# Reshaping a nanobody against a tautomerase family protein

The patch of target covered by this nanobody was made mostly of loops, with hydrophobic side chains lying among polar and charged ones. It belonged to a tautomerase family protein from Oscillospiraceae. The structures and outcomes described here are unverified predictions from a computational model.

Target sequence: MPIITVSYEKGQFTGDGQALLHGVREALTAAFSLPPDDVFTLLRVYEPEYVRFPKGQETSILVEVSCFSGRSAEQKERFFQLAARAVTDVGGDAEHMLAVVHDITMENWGVWGGQSAKKAFAPK

Starting nanobody: QVQLQESGGGLVQAGGSLRLSCAASGISFNYLFAAWYRQTPGKQRERIAIIDIDGDIDYVDSVKGRFTISRDDAKNTMYLQMNSLIPEDTAVYYCNLIQIRWRSTEEFWGRGTQVTVSS

Co-folded model of the target and the binder:
């Protein structure tokens, strides 16, 4: 159930945004050994007037992942490597990819009509 | 097809130690609850140790301080280190996995391994 958001400035990455999103999803499912059908993906393409990246970083691609906690540092390192490769494969600037993994404990997830994941998924 | 196989059971004298392993195939060791249960004849299975998805561990009082659950996600294997064994620990030990999916949970059980503690 991870949520992936990929963000960039329109015009600074001109490749196929859906192909980029797909490649990052494949990177995550491979690195975290997850079913691909359980991953939410969002593409956020900002008009230049709504984004201000640091000077010299305008080609950045931001990758944010919200996931259950418990993934190892090694799994996260593999994800970063595979995600950078996915960025390169679609003509993006992987040197300016910034990826963040948010470890979120089960009590901070709402599922199934407003239930806490900690309670809804708990063994009976 | 998911399969769980316990190993490491057997006969041991009181005060001894055993390490149980549960190897999983056909399932990735991620987004899982992982647990050990035990059952004596004529009684219901008892969950004795669990690791939740966040990595938090809980034990029943009768095994606290003597048993340690752990997991190695790279090997798709869960372990139960059992120290200071007593005859009351004699049981069939089962591994149990609950996989979390977007719309459901799915539960899997091993075939069990016998642990016999002689006095």

Residues are numbered sequentially along each chain, without an antibody numbering scheme. Each trial mutated the current lead, initially the starting nanobody, and was compared with it.

## Trial 1: Y31→W + D54→Y

In CDR1, Y31 rested against target P2, L34, F68 and R71. In CDR2, D54 hydrogen-bonded to target S69 and the M106 backbone. Under these mutations, predicted affinity fell sharply. The model found no reliable binding arrangement, perhaps because the larger rings did not fit.

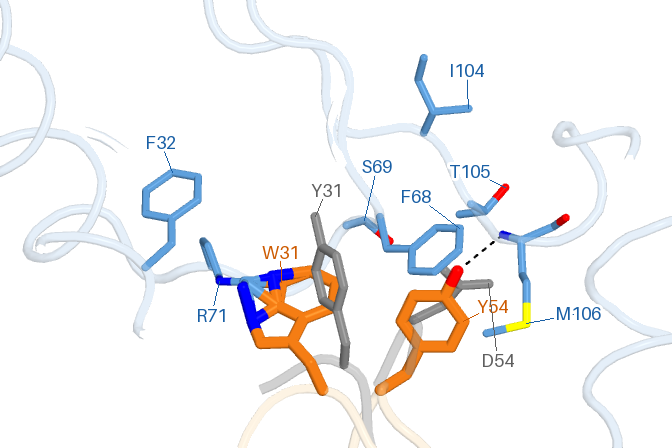
Y31→W + D54→Y near target F68, S69, R71 and M106, with old side chains gray, new ones orange and target residues blue. The close-ups each come from a single predicted structure, whose polar contacts are dashed; the text follows the consensus of the predictions, so the two can differ.

## Trial 2: N30→L + Y31→Q

Beside Y31, N30 hydrogen-bonded to target R71 and the F32 backbone. Following this pair, the target was predicted to be bound less well than by the current lead. L30 touched target G70 and R71, but leucine's side chain cannot hydrogen-bond. Q31 bonded to target R71 while losing P2 and L34. Either loss could have mattered.

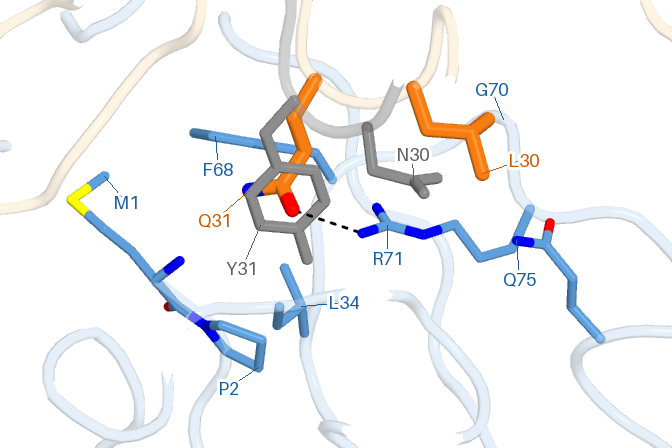
N30→L + Y31→Q near target L34, F68, G70 and R71.

## Trial 3: N30→M + I53→R + D54→H

These mutations replaced the hydrogen-bonding N30 and D54, along with I53, which lay against target F68 and M106. The variant's modelled binding fell far short of the current lead's. No dependable structure emerged, though arginine's charge plausibly suited that greasy spot poorly.

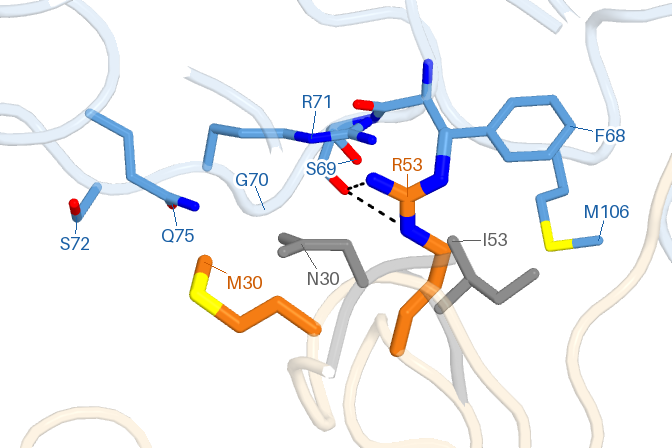
N30→M and I53→R near target F68, R71 and M106.

## Trial 4: I53→L + S104→F

I53 sat on target F68 and M106, while S104 in CDR3 only grazed target W112. This variant brought a predicted affinity gain and became the current lead. L53 and F104 kept the same partners, so the contacts did not explain the gain. Leucine's different branching may have fitted better.

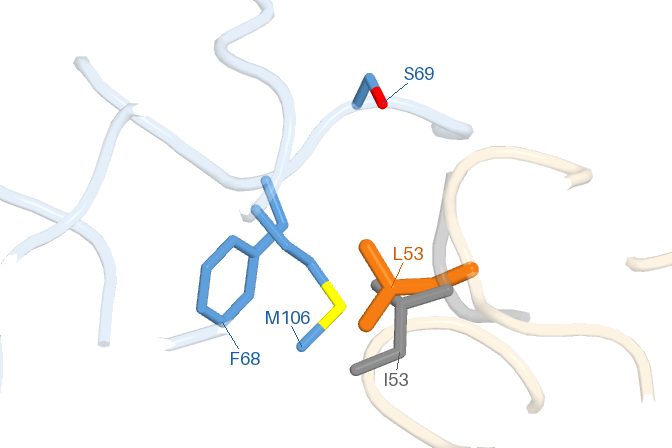
I53→L near target F68, S69 and M106.

## Trial 5: R103→S + F104→G

Both CDR3 residues merely brushed target W112. Under these mutations, predicted affinity held steady, and the current lead stayed. The smaller replacements also made little contact. Binder W102 gained a backbone hydrogen bond to target D38 as binder R101 lost its salt bridge there, possibly an even trade.

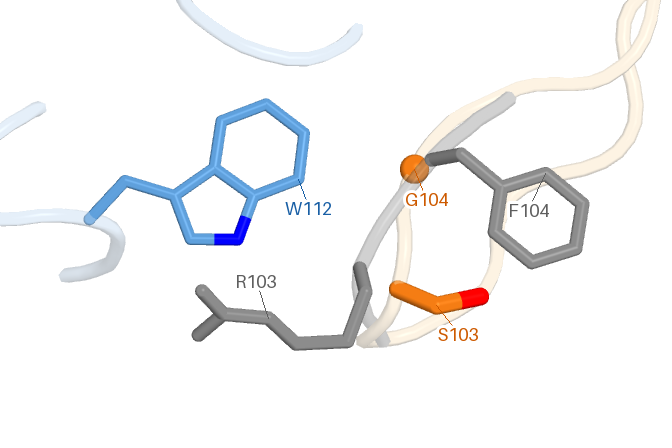
R103→S + F104→G beside target W112.

## Trial 6: D54→N + W102→F

D54 bonded to target S69 and M106, and W102 in CDR3 leaned on target M1 and F40. Following these mutations, the target was expected to be bound far more weakly, and no trustworthy complex formed. Both swaps look conservative, but one removed a charge and the other shrank a ring system. Either may have been costly.

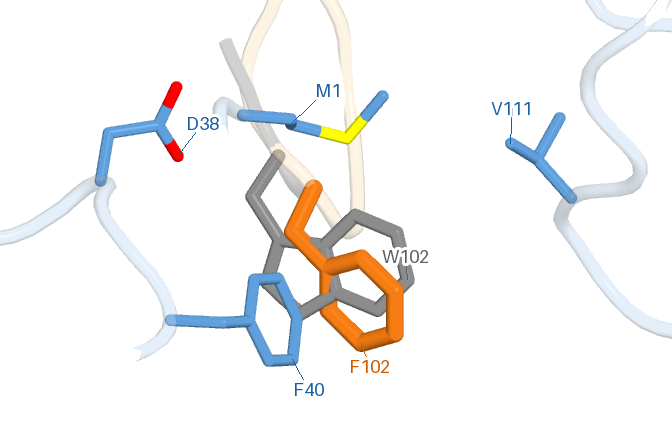
W102→F near target M1, D38, F40 and V111.

## Trial 7: N30→I + I98→T + T105→D

N30 hydrogen-bonded to target F32 and R71, while in CDR3, I98 touched target P123 and T105 touched target F121. The variant's predicted binding trailed the current lead's badly. It could not be placed with confidence. Likely liabilities included losing the amide at 30 and putting a charge beside an aromatic ring.

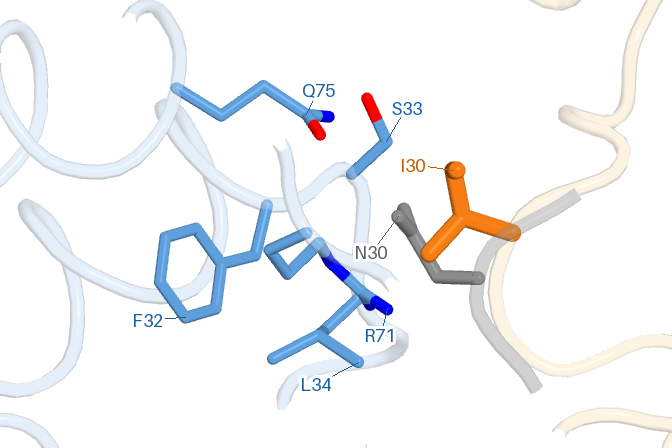
N30→I near target F32, R71 and Q75.

## Trial 8: F33→P + R103→Y

F33 in CDR1 spanned target M106, F121, A122 and P123, whereas R103 hardly reached target W112. The result was a large predicted affinity loss, with no convincing bound structure. Proline, which lacks a backbone NH and restricts the chain, may have distorted the end of CDR1.

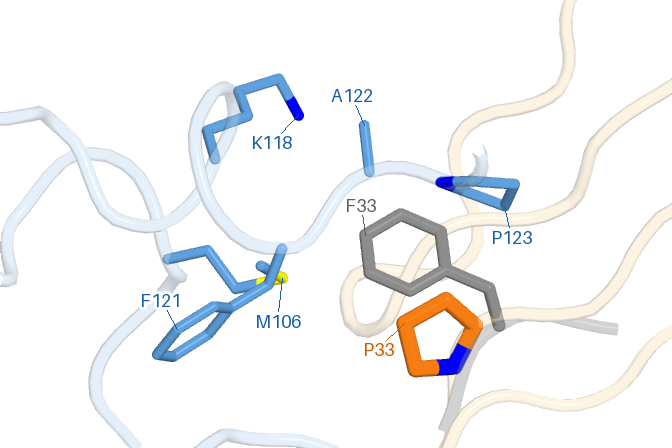
F33→P near target M106, F121, A122 and P123.

## Trial 9: Y31→H + F33→L

Y31 covered target M1, P2, L34, F68 and R71, and F33 reached from target M106 to P123. Under this pair, computed affinity stayed about level, leaving the current lead in place. H31 hydrogen-bonded to target R71 and the S69 backbone, L33 kept target M106 and F121, and binder D54 formed a salt bridge with target K118. New polar contacts may have offset the reduced packing.

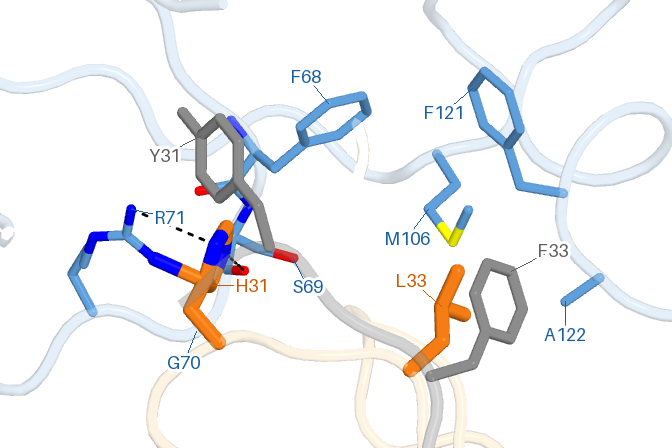
Y31→H + F33→L near target S69, R71, M106 and F121.

## Trial 10: F33→L + Q99→F + I100→P

F33 still reached from target M106 to P123. In CDR3, Q99 had no stable partner and I100 touched target F121. Following these mutations, the target was predicted to be bound better, making this the current lead.

L33, P100 and the existing L53 all met target F121, while F99 made no lasting contact. Binder D54 paired with target K118, and binder I50 and I98 left target P123. Proline may have stiffened CDR3 usefully, although no single mutation could be credited.

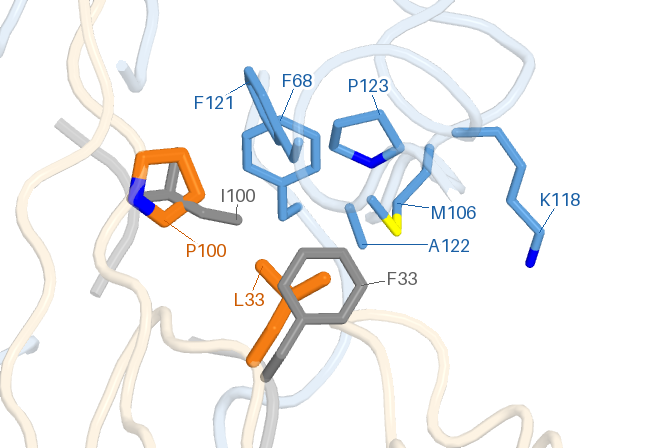
F33→L and I100→P near target M106, K118, F121 and P123.

## Trial 11: S28→F + L32→F

In CDR1, S28 skimmed target S33 and L32 had no regular contact. The variant's modelled binding matched the current lead's, and it was set aside. Neither ring found a new partner. Binder N30 lost its hydrogen bonds to target F32 and R71, suggesting that those particular bonds were dispensable.

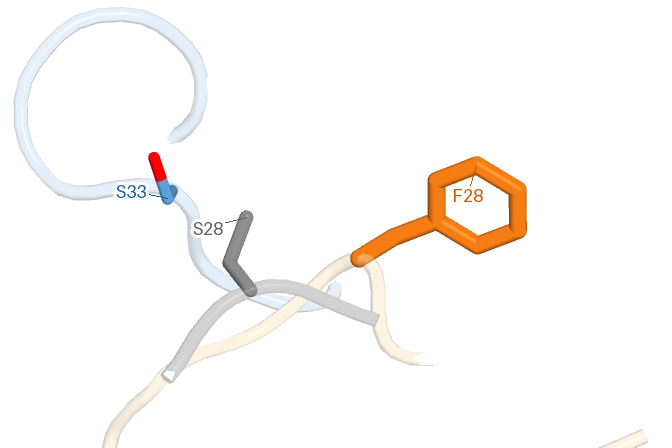
S28→F beside target S33.

## Trial 12: Y31→N + L32→F + T105→P

Y31 lay across target P2, L34, F68 and R71, L32 had no steady partner, and binder T105 rested on target W112 and F121. This variant gave a predicted affinity gain and took over as the current lead.

N31 hydrogen-bonded to target R71 and the backbones of target F32 and S33. Binder N30 switched to target Q75 and the G70 backbone. Binder F32 still made no steady contact, and P105 kept threonine's partners. The rearranged hydrogen bonds were a plausible cause, as was a stiffer CDR3.

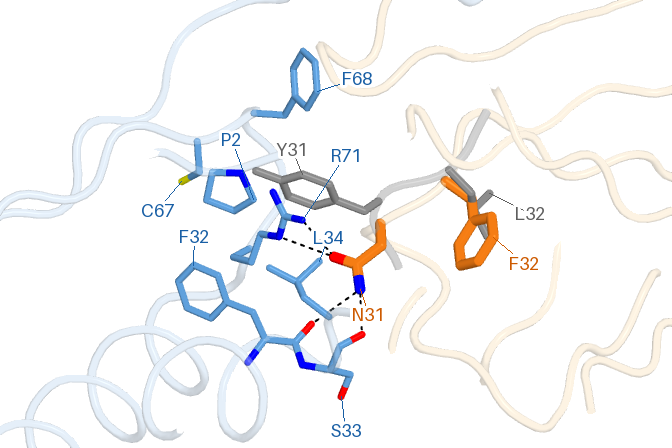
Y31→N + L32→F near target F32, S33, F68 and R71.

## Trial 13: L53→W + F104→R

L53 nestled against target F68 and M106, and F104 made only glancing contact with target W112. Under these mutations, predicted affinity dropped steeply. W53 left target F68 for F121 and A122 while keeping M106, and R104 found no partner. Binder N31 lost its bonds to the target backbone, suggesting that the bulky tryptophan had shifted the nanobody.

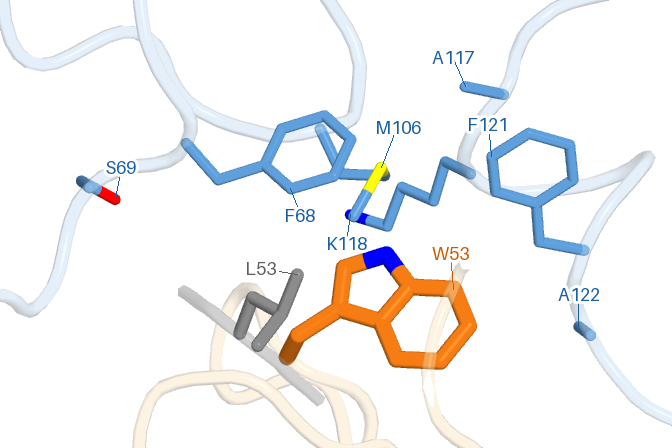
L53→W near target F68, M106, F121 and A122.

## Trial 14: R103→S + F104→G

The pair from trial 5 returned, with both old residues still only brushing target W112. Following it, the target was predicted to be bound better, and the variant became the current lead. S103 and G104 made little or no contact, but binder W102 now packed against target W112, while binder P105 left it. Smaller neighbors may have let the tryptophan settle. The same mutations evidently behaved differently in a changed background.

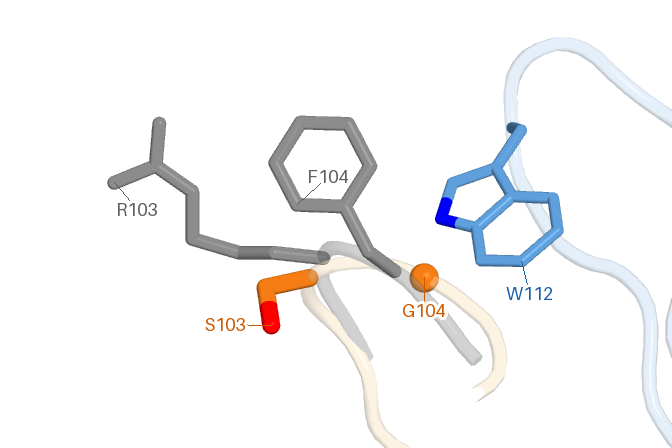
R103→S + F104→G next to target W112.

## Trial 15: N31→Y + F99→V

N31 hydrogen-bonded to target F32, S33 and R71, and F99 had by now settled on target L34 and P35. The variant's computed binding lagged far behind the current lead's. Y31 touched only target R71, without recovering its original contacts, and V99 had no steady partner. Lost hydrogen bonds and lost packing could both have contributed.

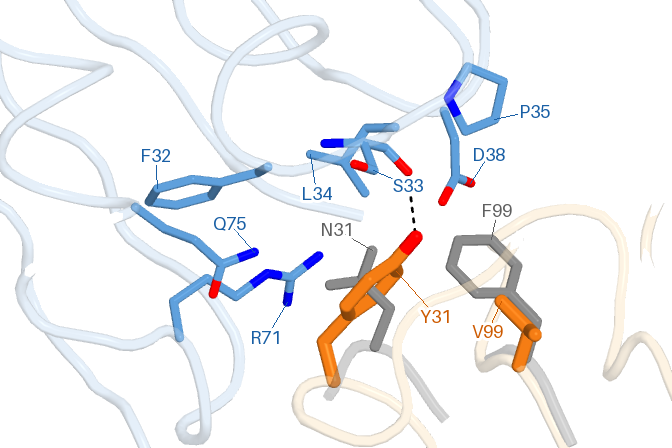
N31→Y + F99→V near target F32, S33, L34, P35 and R71.

## Trial 16: D54→R + P105→D

D54 held a salt bridge with target K118 and a hydrogen bond to the M106 backbone, while P105 rested on target F121. The predicted affinity loss was large. R54 touched target S69 and T105 but made neither bond, and D105 remained against target F121. Reversing a charge near lysine and placing an acid against a ring were both probably unfavorable.

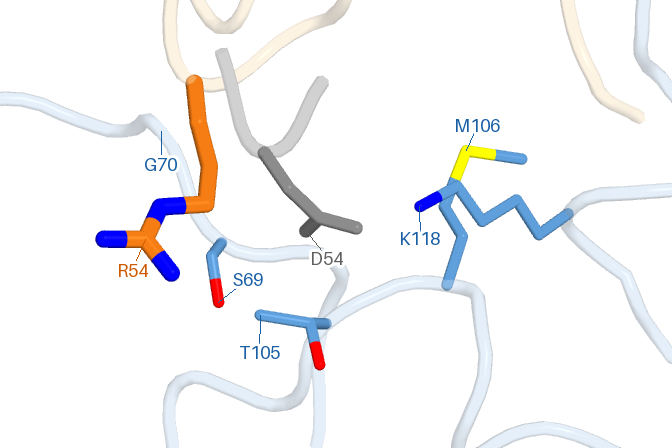
D54→R near target S69, T105, M106 and K118.

## The resulting design

The best design came from trial 14 and was predicted to bind far better than the start, with a confidently modelled interface. It carried Y31→N, L32→F, F33→L, I53→L, Q99→F, I100→P, R103→S, S104→G and T105→P.

Final nanobody: QVQLQESGGGLVQAGGSLRLSCAASGISFNNFLAAWYRQTPGKQRERIAIIDLDGDIDYVDSVKGRFTISRDDAKNTMYLQMNSLIPEDTAVYYCNLIFPRWSGPEEFWGRGTQVTVSS

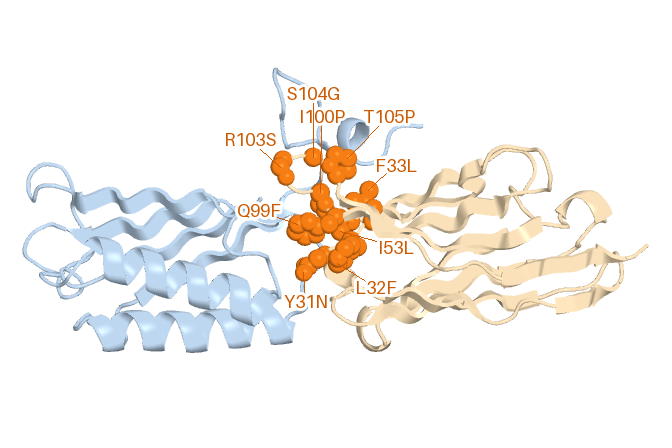
The whole final complex, with the target pale blue, the binder pale orange and side chains differing from the start as orange spheres.

## What this target wants

Because mutations always came in groups, individual preferences remain inferences. In CDR1, the predictions favored small amides: N30 facing target G70 and Q75, and N31 facing target F32, S33 and R71. Every variant with a hydrophobic residue at 30 fared worse.

In CDR2, they favored a medium-sized hydrophobic residue at 53, against target F68 and M106, and aspartate at 54. Binder D52, D54 and D56 all paired with target K118, and binder D58 with target K124. Every variant that replaced D54 suffered a large predicted loss.

In CDR3, they favored F99 on target L34 and P35, prolines at 100 and 105 against target F121, and W102 among target M1, F40, V111 and W112, followed by small residues at 103 and 104. Binder R101 supplied a positive charge for target D37.

The predictions argued against arginine or tryptophan at binder position 53, proline at 33, aspartate at 105 and shrinking the rings at 99 or 102.